A surface that mixes acidic and basic side chains with patches of exposed hydrocarbon poses a chemical problem: a binder must cover the nonpolar parts while giving the polar ones partners to replace the water they lose. Here that surface is a stretch of helices and loops on the K(+)/H(+) antiporter subunit KhtT from Bacillota, and the binder is an antibody Fv. Every structure and binding outcome below is a computer prediction, and none comes from an assay.

Target sequence: MINGKSEAQYQTIARDIASRIINNEWVENQMISGRSLLSSEYNVSPETIRRALALLSDMKVVSIKKNVGVYILSIDNAKRYLSAFDETKNQRDMQNELKQLIEKNSIINKRMHELLSMLIKSQNTISYIKSRFPDYEVKISSDSKLIGKNIGSIRFWQNTQATIIAIKRGQSVIISPGPDAELYENDTVVFVGSSSAVEKVHLYLNG

Starting antibody: VH: EVQLQQSGPELVKPGASVKISCKASGYTFTSYAINWVKQSHGKNLEWIGLINPRDDIIRYNQKFKGKATLTVDKSSRTAYMELLSLTSEDSAVYYCARFVRFPSNKDVWGAGTTVTVSS VL: DIQMTQTTSSLSASLGDRVTISCRASQDIKNLLHWYQQKPDGTVNLLIFYASNLQSGVPSRFSGSGSGTDYSLTISNLEQEDIATYFCQQNYGGGSTFGGGTKLEIK

Computed backbone of the complex, before any changes:
């Protein structure tokens, strides 16, 4: 298993055969085994071996001679096969790690907003915020094109010159929503900015 | 199930030779190479070489050419390593191993054979 | 010849900690890098193969990463049974080469 995604058995076997070739377990032009013997060696189905050998044959690492066996064509091509596989795998590993980090960050942000909401239910905290920063509210209409998008992707400030400070969603309030916060139908966006930004926000969310 | 059973400890004099055995069971002996590894002072691992019992193909680490000789006996499913002209630097634990990089648990090591070269 | 360097020879950590063991190759080994655990009784087990593939039966708290010349083994949520010496191994060229090992102790 690689970073939350499993490598298919035939890919693992192809990689194993290639590594055995470059480690000089076999030499070029040597016939190693027929497909049935390889199936027994790896304890997998003949179809799995066929798929593994096809990967190696496509890269000219081996030559498959039907009903005879598998020949080693090129150690250099075995090295090239492993290099190509590793680069693609490294990119997938980086993508998987990024996805995991984004998910963890979302969980942390959710917990932070839960704690802030509990603190803001204090009468003094809520009263202080409202008295110091006159805010404006715009409800997202049910036909808004921005429903389902996150705040980061819609570039809210760039399009409105307003700063989102909260999202009202039913009975709850999301304070200082992060860029991953999605906009839902009937959310109320709470923001600060000039009075002229109110019209821009309204048009941007509902226009 | 898959096992590599190694011969017992050896106490030998400098200049002598020793032959270590590694008996395989639980798998088709000719399907996998047997690798030999030296562990000095309980820490440093050095690959000695491999022997493929199907074709008797042998590969040695350059350091161990002339020191180690690898053989197999297919009928007894046993791999052997002979160490020649022993010195105190050859005192170590020697492992045989079947290296298989596949999701099932087919990478298997023997328990090791301790060789002590006394002065 | 390809040299494998584990610069940390011993490491102490507490139960539940996350530790990272590093391994560096003298040249690009194309992710043909494997991690072994040697228990105090001498038993050797493969943990990770091809840099990041978890061997069957190995706990998911073990993970491998890296590419090119720099590789790491990460053990999250350390348990008492993780007391062992950890070796990296390459099989890209010149046969197999092992790192010097990193002994893990738990306080």

Numbering runs sequentially along each chain. Antibody residues are marked heavy or light, and all others belong to the target. Each trial is compared with the template, the best design up to that point.

The first trial, heavy p.Phe102Val + light p.Asn91Ala, gives a better predicted binder and becomes the template. In CDR-H3, heavy Phe102 spreads across target Gln9, Thr12, Ile13, Tyr42 and Val44. The smaller valine gives up Gln9 and Val44 but adds Asp16, while nearby heavy Ser104 comes to rest against Asn43. Light Ala91 in CDR-L3 keeps the hydrogen bond to Asn23, which needs only its backbone. A compact residue may seat the heavy loop better, though either mutation could be responsible.

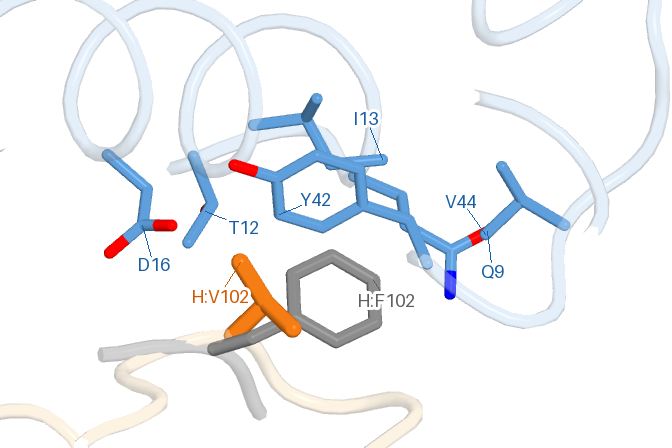
Heavy p.Phe102Val, with the old side chain in gray, the new one in orange, and target Gln9, Thr12, Ile13, Asp16, Tyr42 and Val44 in blue. In every panel, a dashed line is a polar contact in that particular model; some don't hold up in repeat predictions, and the text doesn't count them.

Heavy p.Arg54Lys + heavy p.Val102Asp is predicted to destabilize the complex severely and is discarded. The variant cannot be placed reliably, so only the old contacts offer clues. Heavy Arg54 in CDR-H2 bonds to the Met31 backbone and lies against Ile32, which lysine may not reproduce. Aspartate at heavy 102 would bring a negative charge into a partly nonpolar patch beside Asp16.

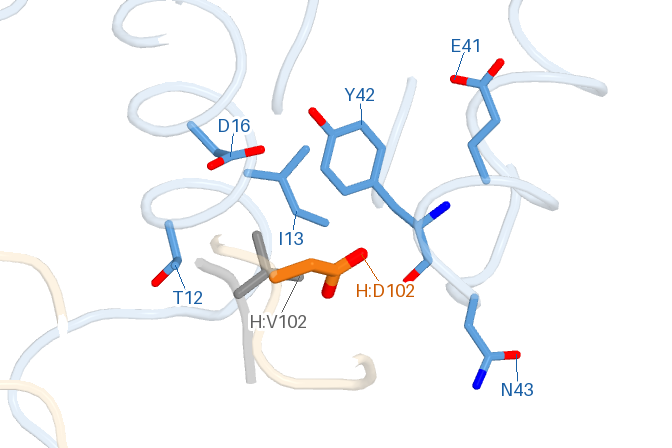
Heavy p.Val102Asp laid onto the template's pose, near target Thr12, Ile13, Asp16 and Tyr42.

With light p.Asn31Ser + light p.Ser52Asp, the design is a better predicted binder, and both mutations are kept. Serine in CDR-L1 preserves the asparagine's hydrogen bond to Asp86. In CDR-L2, light Ser52 has no lasting partner, whereas aspartate forms a salt bridge with Lys89. That attraction plausibly outweighs the nearby like charge of Asp93, and a new bond from light Asn53 to Glu7 may also help.

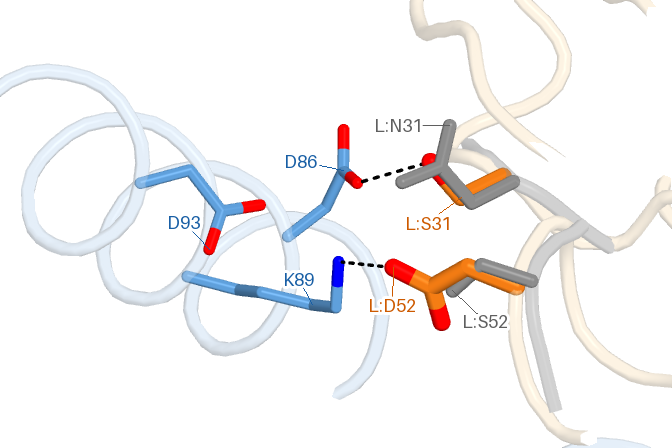
Light p.Asn31Ser + light p.Ser52Asp with target Asp86, Lys89 and Asp93.

Heavy p.Tyr32Phe + heavy p.Ile57Asn is predicted to stabilize the complex and makes the new template. Without its hydroxyl, the CDR-H1 ring loses a bond to the Glu41 backbone but still lies against Arg20 and Glu41. In CDR-H2, heavy 57 trades nonpolar contact with Trp26 and Val27 for a hydrogen bond to the Glu25 backbone. Heavy Leu50 also meets Glu25, and heavy Val100 meets Tyr42, so the benefit may be spread over several loops.

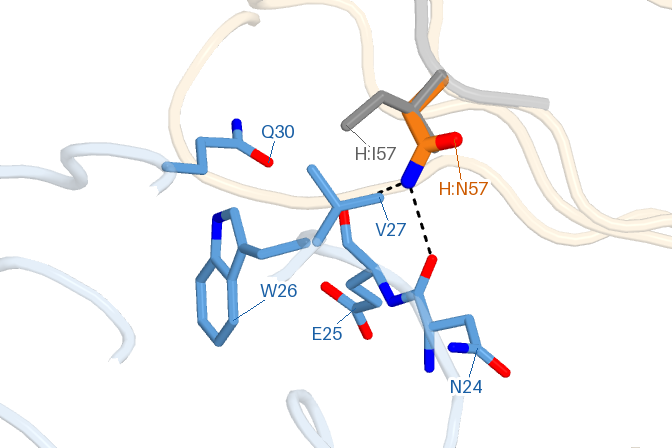
Heavy p.Ile57Asn beside target Glu25, Trp26 and Val27.

Predicted binding is about unchanged by heavy p.Arg59Ser + heavy p.Asn105Leu, so the template stays. Shortening heavy Arg59 removes its hydrogen bond to Asn24 and leaves only a glancing contact. Leucine at heavy 105 exchanges a bond to the Glu41 backbone for packing against Tyr42. New nonpolar contact may roughly pay for the lost polar bonds.

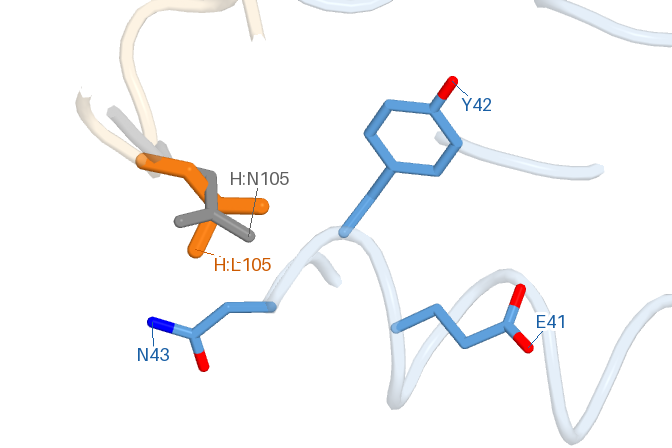
Heavy p.Asn105Leu near target Glu41, Tyr42 and Asn43.

Heavy p.Asn57Ile + heavy p.Val102Ile yields a much poorer predicted binder and is dropped. Heavy 57 returns to Trp26 and Val27, giving up its bond to Glu25. Isoleucine at heavy 102 touches the same residues as valine, yet heavy Ser104 loses its hold on Asn43. The extra carbon may nudge CDR-H3 out of position, although this pair cannot establish that.

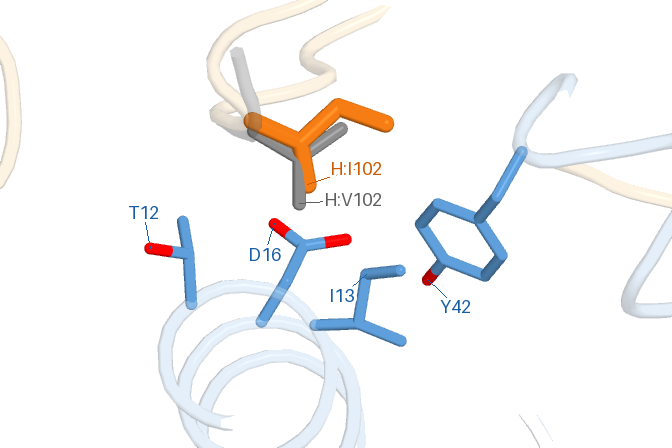
Heavy p.Val102Ile against target Thr12, Ile13, Asp16 and Tyr42.

For heavy p.Phe32Lys + light p.Gly95Pro, the prediction is a strongly destabilized complex, and neither mutation is kept. Lysine still reaches Arg20 and Glu41, but sets a positive charge beside the arginine, where the ring was neutral. Light Gly95 only grazes Asn23, and proline makes no stable contact. Charge repulsion, a stiffened CDR-L3 or both could explain the loss.

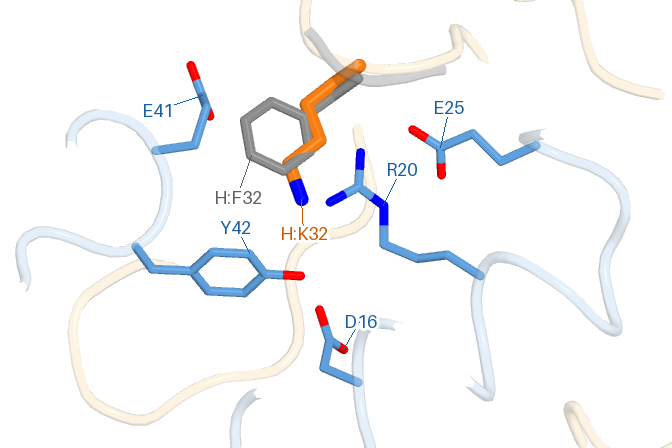
Heavy p.Phe32Lys with target Arg20, Glu41 and Tyr42.

Heavy p.Ser31Lys + heavy p.Leu50Arg produces a far poorer predicted binder and is set aside. Heavy Ser31 bonds to Glu41 and, through its backbone, to Arg20, whereas lysine bonds to Ser40 instead. Arginine at heavy 50 leaves Glu25 for the Asn23 backbone. The whole antibody shifts, and heavy Ala33 and heavy Asn52 also lose Glu25. Heavy Arg101 gains a salt bridge to Asp16 but approaches the like charge of Arg20. These long side chains seem to fit badly despite the acidic residues nearby.

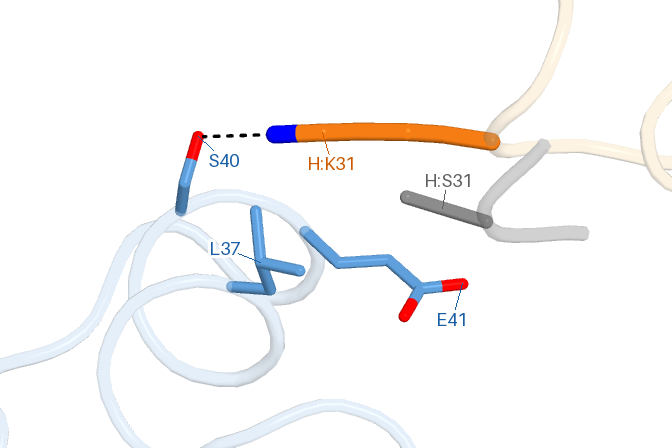
Heavy p.Ser31Lys near target Leu37, Ser40 and Glu41.

Heavy p.Asn57Ile + heavy p.Pro103Val is neither a better nor a poorer predicted binder, and the template stands. Isoleucine again swaps the Glu25 bond for contact with Trp26, while valine loses the proline's contact with Thr12. Isoleucine can evidently be tolerated at heavy 57, which casts more suspicion on heavy Ile102 in the earlier pairing.

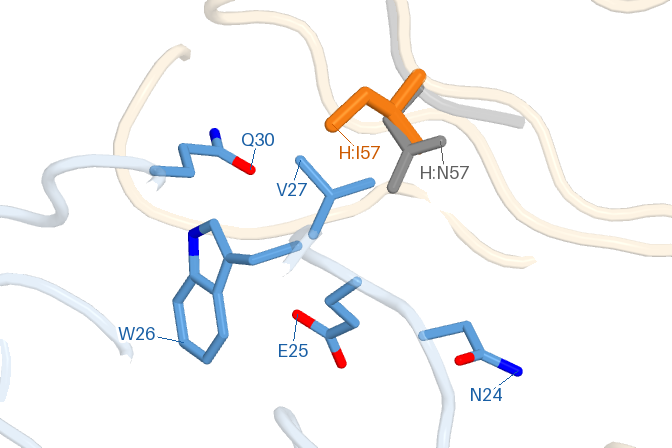
Heavy p.Asn57Ile beside target Glu25, Trp26 and Val27.

Heavy p.Val102Ile + light p.Leu32Ser is predicted to destabilize the complex greatly and is not adopted. Serine in CDR-L1 scarcely reaches Leu82, against which leucine packs. Heavy Ile102 again keeps valine's partners while heavy Ser104 loses its bond to Asn43. The repeat suggests that isoleucine disturbs the loop, though the lost leucine contact may contribute.

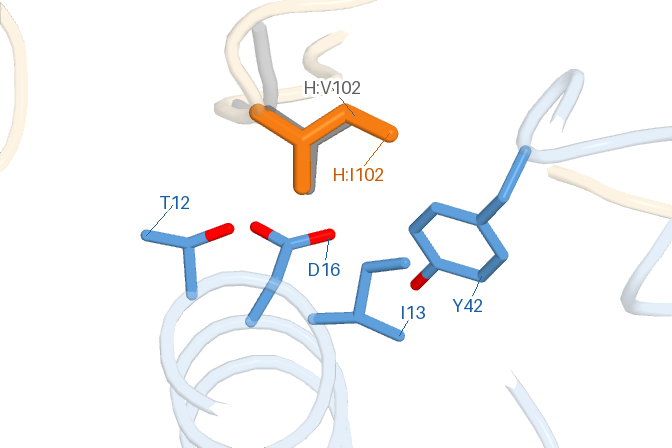
Heavy p.Val102Ile with target Thr12, Ile13, Asp16 and Tyr42.

Light p.Tyr92Leu, on its own, is a poorer predicted binder and is rejected. The CDR-L3 tyrosine only brushes Ile22 and Ser83, and leucine brushes Ile22 alone. Such faint contacts do not readily explain the loss.

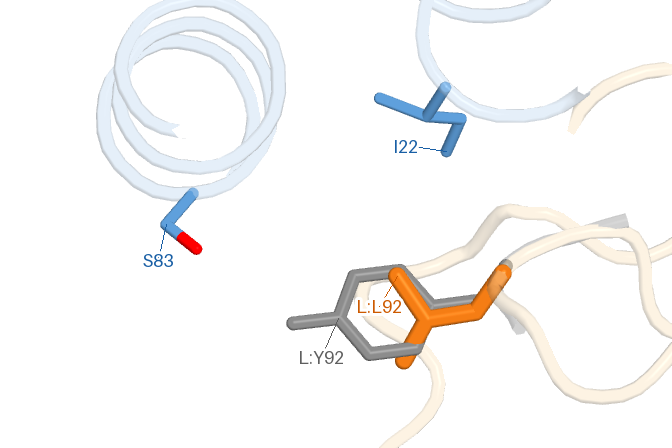
Light p.Tyr92Leu near target Ile22 and Ser83.

Heavy p.Asp55Tyr is predicted to stabilize the complex and enters the template. The CDR-H2 aspartate offers a hydrogen bond to Gln30. Tyrosine instead lies against Trp26 and Gln30 and bonds to the Met31 backbone, although heavy Arg54 loses touch with Ile32. This mutation alone accounts for the gain, probably because a ring with a polar tip suits both the loop's aromatic surface and its exposed backbone.

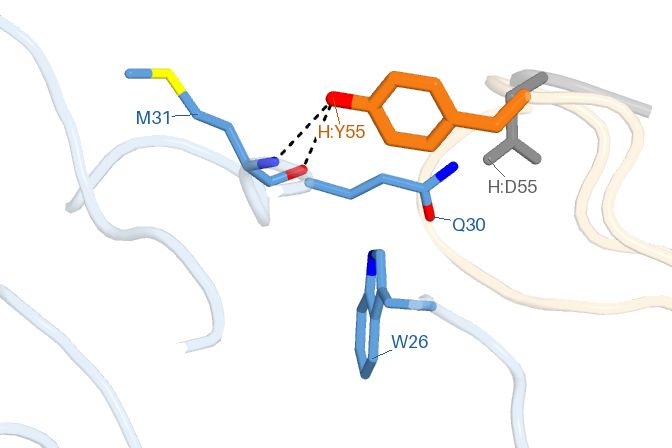
Heavy p.Asp55Tyr with target Trp26, Gln30 and Met31.

A much poorer predicted binder results from heavy p.Phe32Asp, which is discarded. Aspartate forms a salt bridge with Arg20, but the ring's packing against Arg20 and Glu41 disappears. Hydrogen bonds from heavy Thr28 to Glu41, heavy Tyr55 to Met31 and heavy Arg101 to Asp16 go too. Taken with the lysine trial, this suggests that a neutral ring suits the space between two opposite charges better than either charge does.

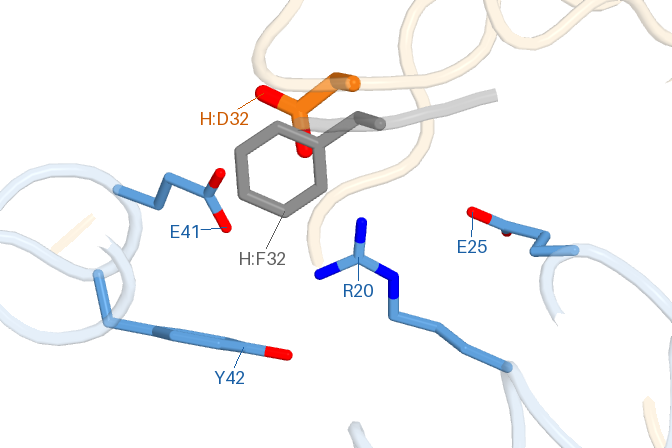
Heavy p.Phe32Asp near target Arg20, Glu41 and Tyr42.

Heavy p.Asn105Phe is predicted to destabilize the complex, so asparagine remains. The ring covers Glu41, Tyr42 and Asn43, but the bond to the Glu41 backbone is lost and heavy Ser104 parts from Asn43. Leucine was tolerated here in a pair, so the ring's bulk may matter more than the missing bond.

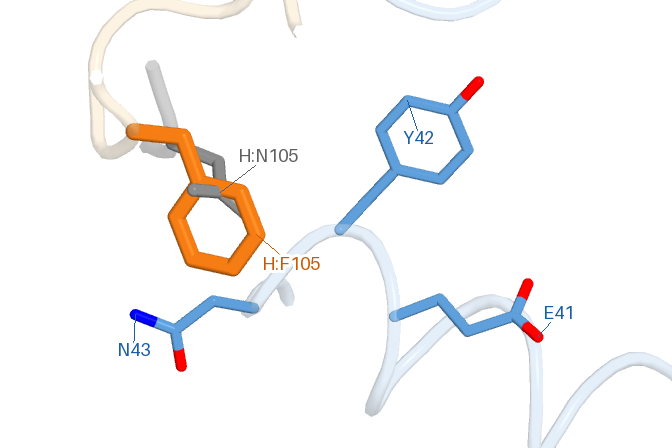
Heavy p.Asn105Phe against target Glu41, Tyr42 and Asn43.

Heavy p.Val102Asn + light p.Tyr92Trp leaves predicted binding much the same and is not carried forward. Asparagine keeps Ile13 and Tyr42, loses Thr12 and Asp16, and bonds to the Tyr42 backbone as heavy Ser104 lets go of it. Tryptophan packs against Ile22, Lys79 and Leu82, more fully than tyrosine does. Both mutations may be neutral, or one may offset the other.

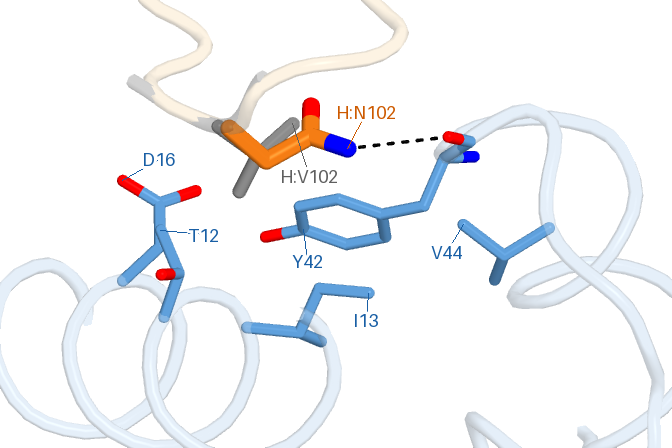
Heavy p.Val102Asn among target Thr12, Ile13, Asp16, Tyr42 and Val44.

The best design overall carries heavy p.Tyr32Phe + p.Asp55Tyr + p.Ile57Asn + p.Phe102Val and light p.Asn31Ser + p.Ser52Asp + p.Asn91Ala. It is a far better predicted binder than the start, and its interface is modelled with confidence.

Final antibody: VH: EVQLQQSGPELVKPGASVKISCKASGYTFTSFAINWVKQSHGKNLEWIGLINPRYDNIRYNQKFKGKATLTVDKSSRTAYMELLSLTSEDSAVYYCARFVRVPSNKDVWGAGTTVTVSS VL: DIQMTQTTSSLSASLGDRVTISCRASQDIKSLLHWYQQKPDGTVNLLIFYADNLQSGVPSRFSGSGSGTDYSLTISNLEQEDIATYFCQQAYGGGSTFGGGTKLEIK

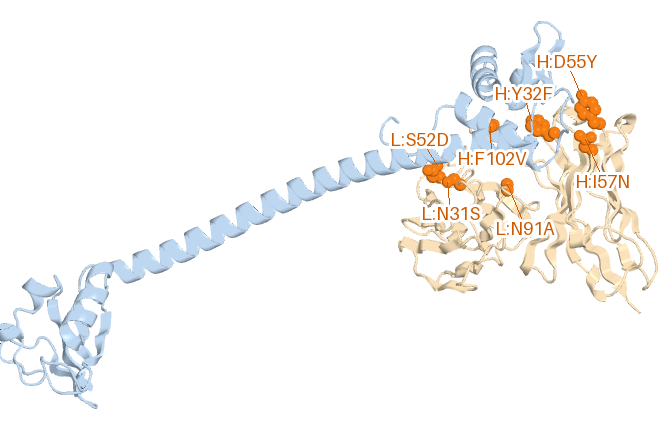
The final complex, with the target in pale blue, the antibody in pale orange and the side chains that differ from the start as orange spheres.

For this target, the predictions most clearly favor a neutral aromatic ring at heavy 32, against Arg20 and Glu41, and tyrosine at heavy 55, against Trp26, Gln30 and Met31. Heavy 102 seems to need a compact, uncharged residue such as valine between Ile13 and Tyr42, with heavy Ser104 and heavy Asn105 free to bond along Glu41 to Asn43. Light 92 does better with an aromatic ring than with leucine. Paired mutations give more tentative support to asparagine at heavy 57 by Glu25, serine at light 31 by Asp86, and aspartate at light 52 facing Lys89.

The predictions disfavor charge at heavy 32 and a bulky ring at heavy 105. Less certainly, they argue against isoleucine or aspartate at heavy 102, long basic residues at heavy 31 and 50, and shrinking light Leu32 away from Leu82. A new salt bridge or a broader contact is not expected to help if it unseats the contacts around it.